The binder, a nanobody, covers a patch on a chalcone-flavanone isomerase from Planctomycetota. The patch consists of a loop with its flanking strands, a neighbouring helix, and a short, charged stretch from near the end of the chain. The structures and binding changes described here are all predictions, and none has been measured.

Target sequence: MLRRVLLCFFMFASIASTVHAEMGSQLKIGEQVLQLNGAGVRTKTFVQIYESGLYLQTPTQNAKAVLDGDELMAIRVRITSGFVNRASLVASLQEGLAQSTNGKPETLARETEQLQQALRDEVKKNDVFDFVYVPNKGLHVLKNGKVQGMIPGLAFKQALFGVWLSDSPVDKELRQAMLAGKHSSY

Starting nanobody: QVQLVESGGGPVEAGGSLRLSCAASGRTSSSITLAWFRQAPGKEREFLSVLDWLLNAVSIADSVKGRFTMSRDPAKITVYLQMNGLKPEDTAVYYCAAIRKDTGSTTVRESLFDDWGQGTQVTVSS

The two are predicted to dock like this:
């Protein structure tokens, strides 16, 4: 009995164990635990395209604090539509980056190319992407728990998270849902 | 604004087929959403199908599913409505409509579409 309890305790860290609870209340990165700040659905023309959630160490409703923060945080995206493939996901993110950089995406062209390379594999319904910002290192792109690449720099993290959280977000209702925050009242 | 030009309408016998085209020009984008509607005499405008350009995603109204299909020409901003097994009740003016950017609406209503074509007449004889 005691051995079984210890084995269960040591097996908690798997991202794969959360496949259908992708917007669960917590996201573990190594030994650090992030809390779900809020999650919502991106819908376009009758089609639920994906779910996304913002994971933080401390809940907040302050978008600027999230965008500017050089601290551990993540956005999780779960693809919910069979209409989404690699090409459409990449094109969607590029269009979002054009908006979040105020029409000047060329300022991050190299980083955007690195993102495309990290998203090189085919994309299908129920794939989970984690965009994990690690302070002083950069943005790690995970697909179904596997690291696909890392894009250095806070500036690119600000632009990519800005796709969802800037003043010109891809989806205003999704932005509000991701910034819901449970304990960030002032 | 987006300019839309429908073509391919005309008379057809019941059981026949037609392919409508809609060419989009002007202030288009890869985020464009294009739709087909129709309006029969004395009836409200009816939604038929919608295509999201970026996703190449298509939804077809239940009333015509299995008979009508929507597709695109990826080389230019042009969409098609292939209509098979046509019936006299399919007689209507067929319209192409566009939204330049999706605002996250979950419901397709004709009020969401900013730009409309002039329409093309389809007349199905018995």
């Amino acid at each position: 009995m005691l051995r079984r309890v210890l084995l269960c305790f040591f097996m908690f860290a798997s991202i794969a164990s959360t496949v259908h609870a992708e917007m669960g209340s917590q996201l573990k990165i190594g030994e650090q635990v992030l809390q779900l700040n809020g999650a919502g659905v991106r819908t376009k023309t009758f089609v639920q395209i994906y779910e996304s959630g913002l994971y933080l160490q401390t809940p907040t409703q302050n978008a600027k604090a999230v965008l500017d923060g050089d601290e551990l945080m993540a956005i999780r995206v779960r693809i919910t539509s069979g209409f989404v493939n690699r090409a459409s996901l990449v094109a969607s993110l590029q269009e979002g980056l054009a908006q979040s950089t105020n029409g000047k995406p060329e300022t991050l062209a190299r980083e955007t190319e690195q993102l495309q390379q990290a998203l090189r594999d085919e994309v299908k319904k129920n794939d989970v992407f984690d965009f994990v910002y690690v302070p002083n290192k950069g943005l790690h792109v995970l697909k179904n728990g596997k690291v696909q690449g890392m894009i250095p720099g806070l500036a690119f993290k600000q632009a990519l998270f800005g796709v969802w959280l800037s003043d010109s977000p891809v989806d205003k209702e999704l932005r509000q849902a991701m910034l819901a925050g449970k304990h960030s009242s002032y | 604004q987006v300019q839309l030009v429908e073509s391919g309408g005309g008379p057809v016998e019941a059981g026949g087929s037609l392919r409508l085209s809609c060419a989009a020009s002007g202030r288009t984008s890869s985020s464009i959403t294009l739709a087909w509607f129709r309006q029969a005499p004395g009836k409200e405008r009816e939604f038929l199908s919608v295509l999201d350009w970026l996703l190449n995603a298509v939804s077809i109204a239940d009333s015509v599913k299995g008979r009508f299909t929507m597709s695109r020409d990826p080389a230019k901003i042009t969409v098609y409505l292939q209509m098979n097994g046509l019936k006299p009740e399919d007689t209507a003016v067929y319209y192409c409509a566009a939204i330049r950017k999706d605002t996250g609406s979950t419901t397709v209503r004709e009020s969401l579409f900013d730009d409309w074509g002039q329409g093309t007449q389809v007349t199905v004889s018995s």

Numbering runs sequentially along each chain, with no antibody scheme. Every mutation is in the binder, and each mutant is compared with the parent, the best design up to that point.

## Mutant 1: G104S

G104 in CDR3 only grazes target R42, T43 and D171. The G104S variant is predicted to bring no gain and no loss, so the parent stays. Its pose is too uncertain to show what the serine does.

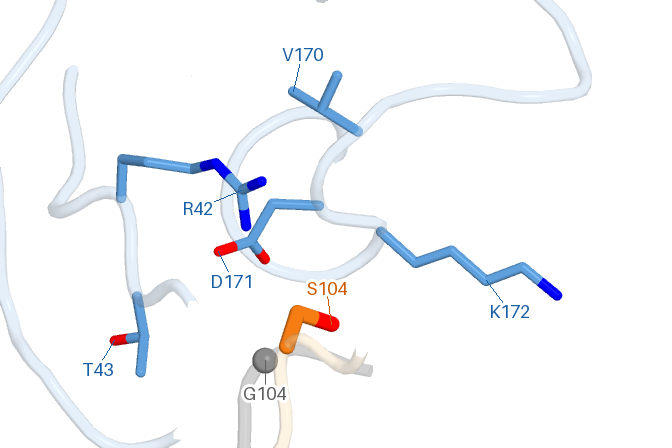
G104S near target R42, T43 and D171, with the old side chain in gray, the new one in orange and target residues in blue. Each close-up shows one of several predicted models, with close polar atoms joined by dashes; some don't hold up in repeat predictions, and the text doesn't count them.

## Mutant 2: A57E

A57 in CDR2 rests against target F83. With A57E, predicted affinity for the target worsens, and the mutation is dropped. No reliable pose emerges, but a longer, charged side chain plausibly fits poorly against an aromatic ring.

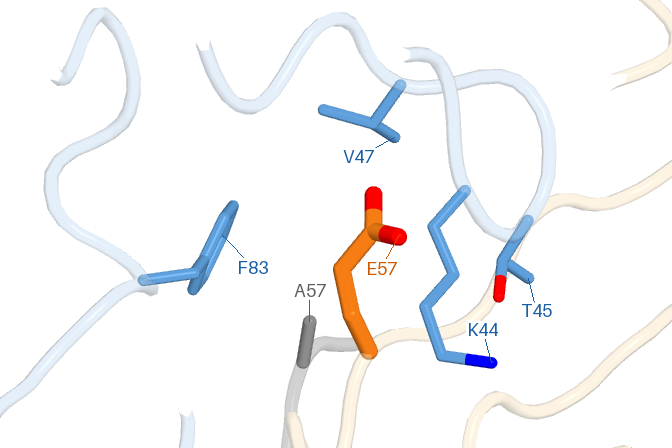
A57E beside target V47 and F83.

## Mutant 3: V108D

V108 in CDR3 lies against F46 in the target's loop. Variant V108D has lower predicted affinity than the parent and is set aside. The complex cannot be modelled with confidence. The likely cost is the swap of a hydrophobic contact for a carboxylate that prefers water.

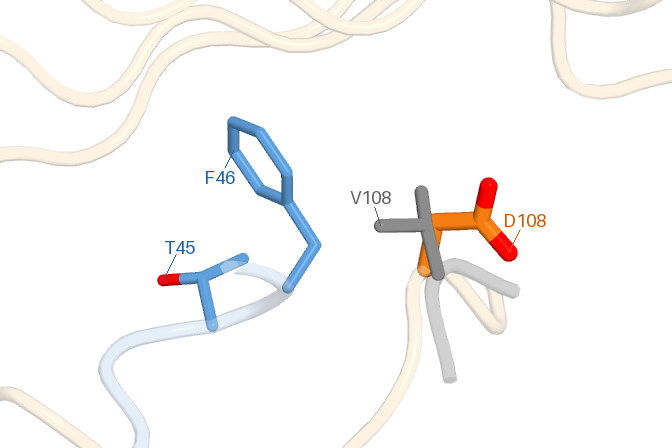
V108D with target T45 and F46.

## Mutant 4: D52W

D52 in CDR2 sits against target K44 and forms a salt bridge with it. The D52W variant is a drop, as it is expected to bind worse. Its placement is uncertain, but tryptophan cannot keep the salt bridge, and its bulk may crowd the loop.

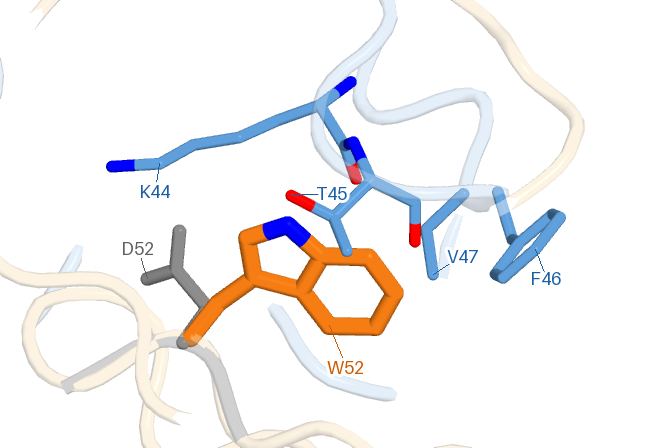
D52W laid onto the parent's pose, with target K44, T45, F46 and V47.

## Mutant 5: T106R

T106 in CDR3 touches target T43. With T106R, computed affinity improves, and this mutant becomes the parent.

The arginine keeps the contact with target T43, hydrogen-bonds to the backbone of V41 and forms salt bridges with D171 and E173. Elsewhere, binder T33 and D52 gain hydrogen bonds to target T45. The gain probably comes from a long, positive side chain reaching acidic residues that threonine cannot.

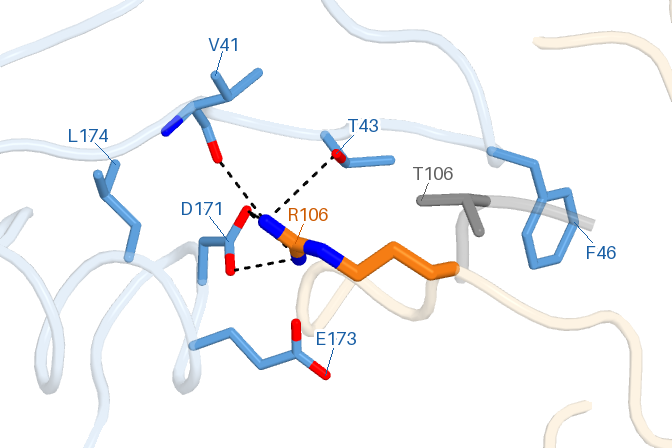
T106R among target V41, T43, D171 and E173.

## Mutant 6: L54Y

L54 in CDR2 leans on S88 and A91 of the target's helix. Against the parent, L54Y has lower predicted affinity and is not kept. There is no trustworthy pose, though a rigid ring may sit less well than leucine against this helix.

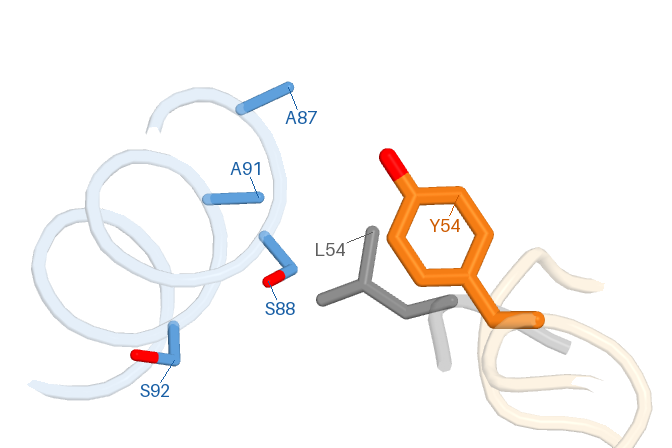
L54Y facing target S88, A91 and S92.

## Mutant 7: G104S

The serine is tried again, now alongside R106, in a parent whose G104 brushes target R42, T43, V170 and D171. This time the G104S variant is a keeper, predicted to bind better.

S104 settles against target D171. Binder T103 gains a backbone-to-backbone hydrogen bond with target T45, while binder L54 loses touch with target S88. Because R106 also engages D171, it may hold CDR3 where the serine becomes useful. A mutation that is neutral in one background can help in another.

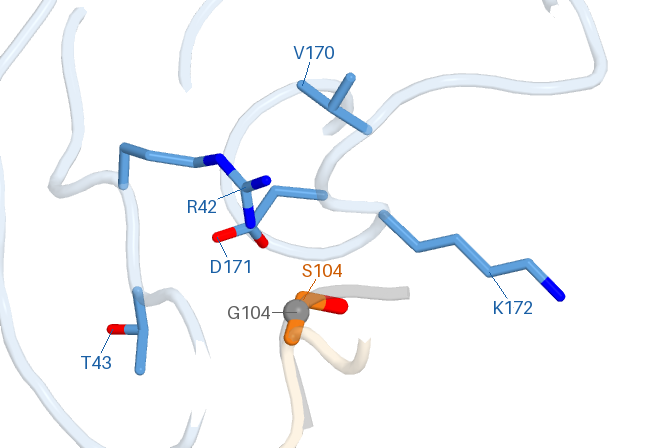
G104S with target R42, T43, V170 and D171.

## Mutant 8: L55W

L55 in CDR2 contacts target K44. With L55W, modelled affinity worsens, so leucine stays.

The tryptophan spreads across target K44, I49, V84, S88, L89 and S92, and binder A57 picks up target V47. These added contacts do not explain the loss. The large ring may fit only at the cost of strain.

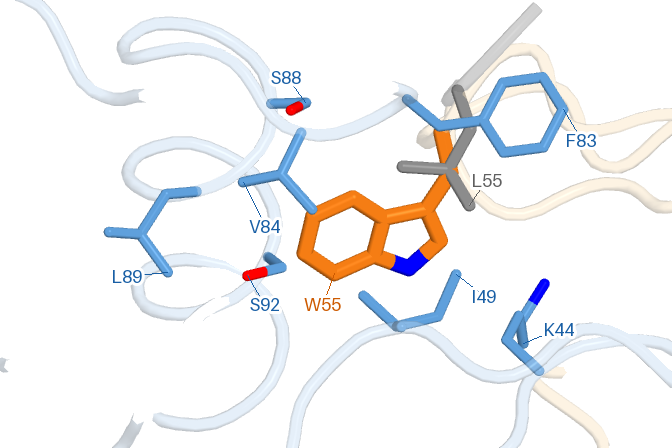
L55W among target K44, I49, V84, S88, L89 and S92.

## Mutant 9: L55V+L112N

L55 touches target K44, and L112 in CDR3 lies against target F46. Variant L55V+L112N has far lower predicted affinity than the parent, and both mutations are discarded.

The pose is unreliable. Valine shortens one hydrophobic side chain and asparagine makes the other polar, so either or both could be responsible.

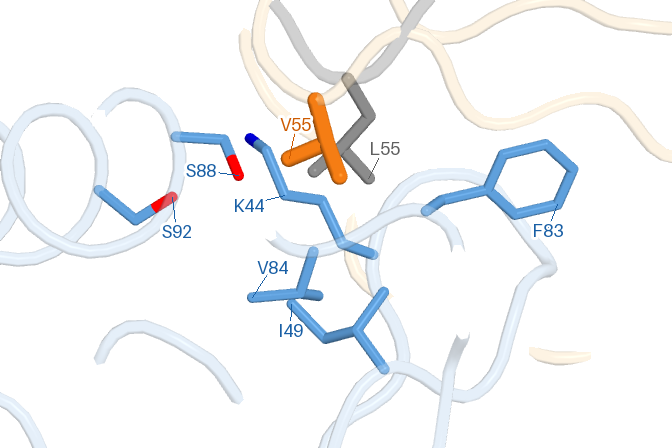
The L55V mutation near target K44, I49 and S88.

## Mutant 10: L54F

L54 now rests on target A91. The L54F variant is a drop, predicted to bind far worse.

The phenylalanine touches target S88 and A91, so contacts alone do not account for the loss. Since tyrosine also fares worse here, the aromatic ring is a likelier problem than the hydroxyl.

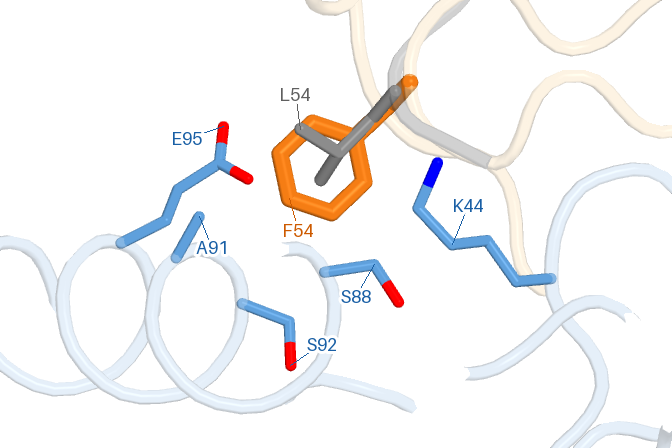
L54F against target S88, A91, S92 and E95.

## Mutant 11: S104N

S104 sits against target D171. With S104N, predicted affinity worsens, and serine is retained.

Asparagine keeps that contact and adds a hydrogen bond to D171, which leaves the result unexplained. One possibility is that the bond does not repay the cost of fitting a larger polar group and stripping away its water.

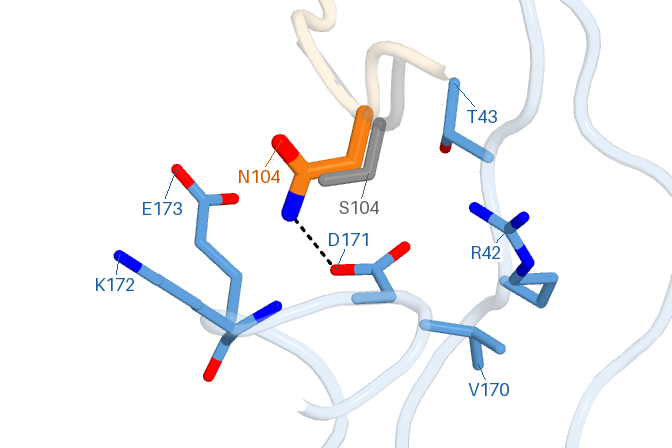
S104N beside target V170, D171 and K172.

## Mutant 12: S105D

S105 in CDR3 has only marginal contact with target T43 and F46. Variant S105D has higher predicted affinity than the parent and replaces it.

The aspartate is just as peripheral, so direct contacts offer no explanation. It might influence the shape of CDR3 or act through longer-range electrostatics.

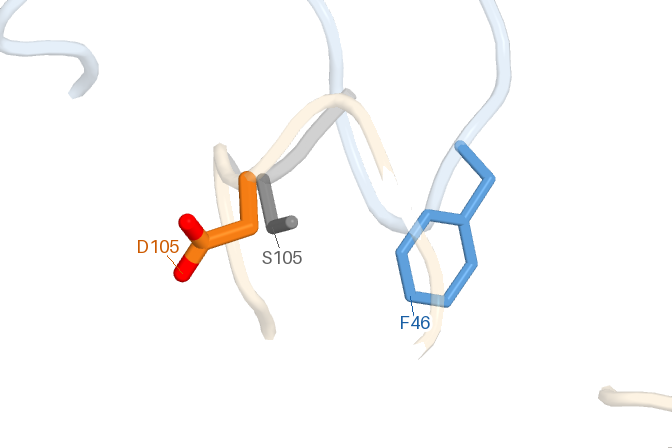
S105D near target F46.

## Mutant 13: L54F

Phenylalanine is retried in the parent carrying D105, where L54 still rests on target A91. The L54F variant is again predicted to bind far worse and is dropped.

The ring touches target S88 instead of A91. Binder I99 gains contact with target F46, but binder S31 loses its hydrogen bond to target E95, and binder V50 leaves target T45. This suggests that the ring disturbs how the nanobody sits.

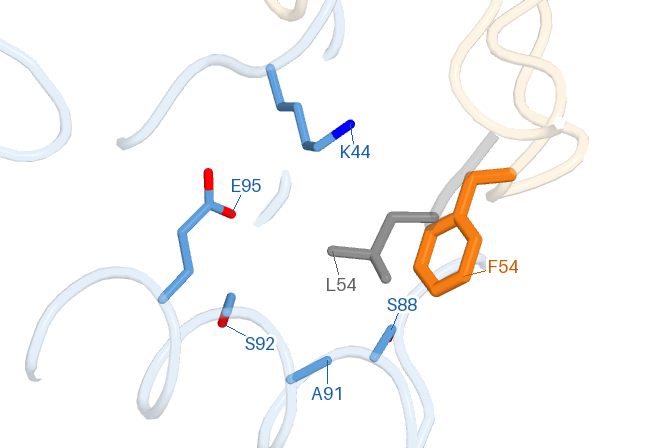
L54F with target K44, S88, A91 and E95.

## Mutant 14: T33S+D114E

T33 in CDR1 only skims target T45 in this parent, and D114 in CDR3 has no stable contact with the target. With T33S+D114E, predicted affinity improves greatly, and both mutations carry forward.

S33 hydrogen-bonds to target T45, while E114 still makes no lasting contact. Losing a methyl group may let the hydroxyl at 33 align better, but neither mutation is tested alone, so the credit cannot be assigned.

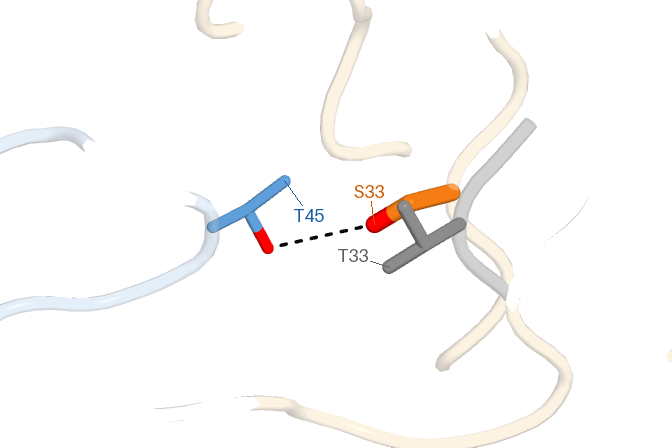
The T33S mutation next to target T45.

## Mutant 15: L55I

L55 now contacts target K44 and I49. Variant L55I has higher predicted affinity than the parent and is kept.

Isoleucine holds both contacts and adds target S88, while binder D102 comes against target E95. As leucine and isoleucine are the same size, and the bulkier tryptophan fares worse, the gain probably reflects shape.

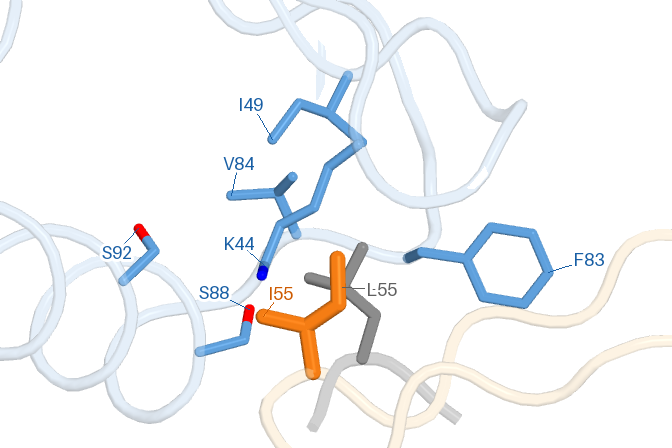
L55I among target K44, I49 and S88.

## The resulting design

The best design overall is mutant 15, which carries T33S+L55I+G104S+S105D+T106R+D114E. It is predicted to bind far better than the starting nanobody, and its interface is modelled with confidence.

Final nanobody: QVQLVESGGGPVEAGGSLRLSCAASGRTSSSISLAWFRQAPGKEREFLSVLDWLINAVSIADSVKGRFTMSRDPAKITVYLQMNGLKPEDTAVYYCAAIRKDTSDRTVRESLFEDWGQGTQVTVSS

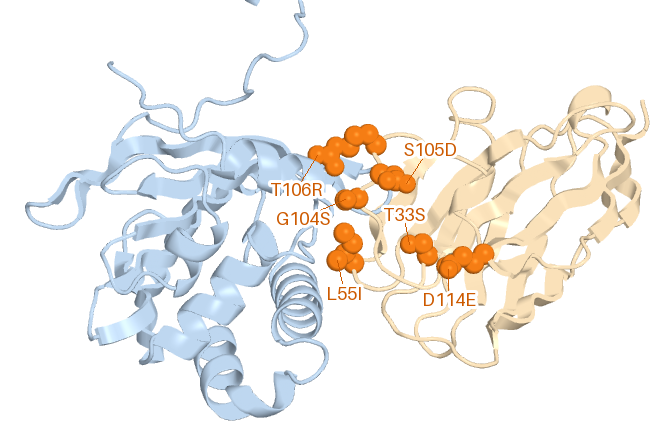
The whole final complex, with the target in pale blue, the binder in pale orange and the side chains that differ from the start as orange spheres.

## What the target wants

The predictions favor a binder that surrounds the target's K44–F46 loop with matching chemistry. Target K44 takes salt bridges from binder D52 and D102, and the latter also pairs with target R42, though it lies close to the like-charged E95. Target T45 takes hydrogen bonds from binder S33, D52 and the T103 backbone. Target F46 is covered by hydrophobic side chains at binder positions 50, 99, 108 and 112.

At the target's acidic D171 and E173, the predictions favor arginine at binder 106, with a small serine at 104 beside it. Along the helix and nearby F83, they favor aliphatic binder residues, namely L54, I55 and A57, with S31 hydrogen-bonding to target E95. Binder D105 is favored for unclear reasons, and E114 is supported only together with S33.

The changes to avoid, on these predictions, are aromatic rings at binder 52, 54 and 55, acidic side chains at 57 and 108, asparagine at 104, and the L55V+L112N pair. Extra contacts alone do not ensure better predicted binding here.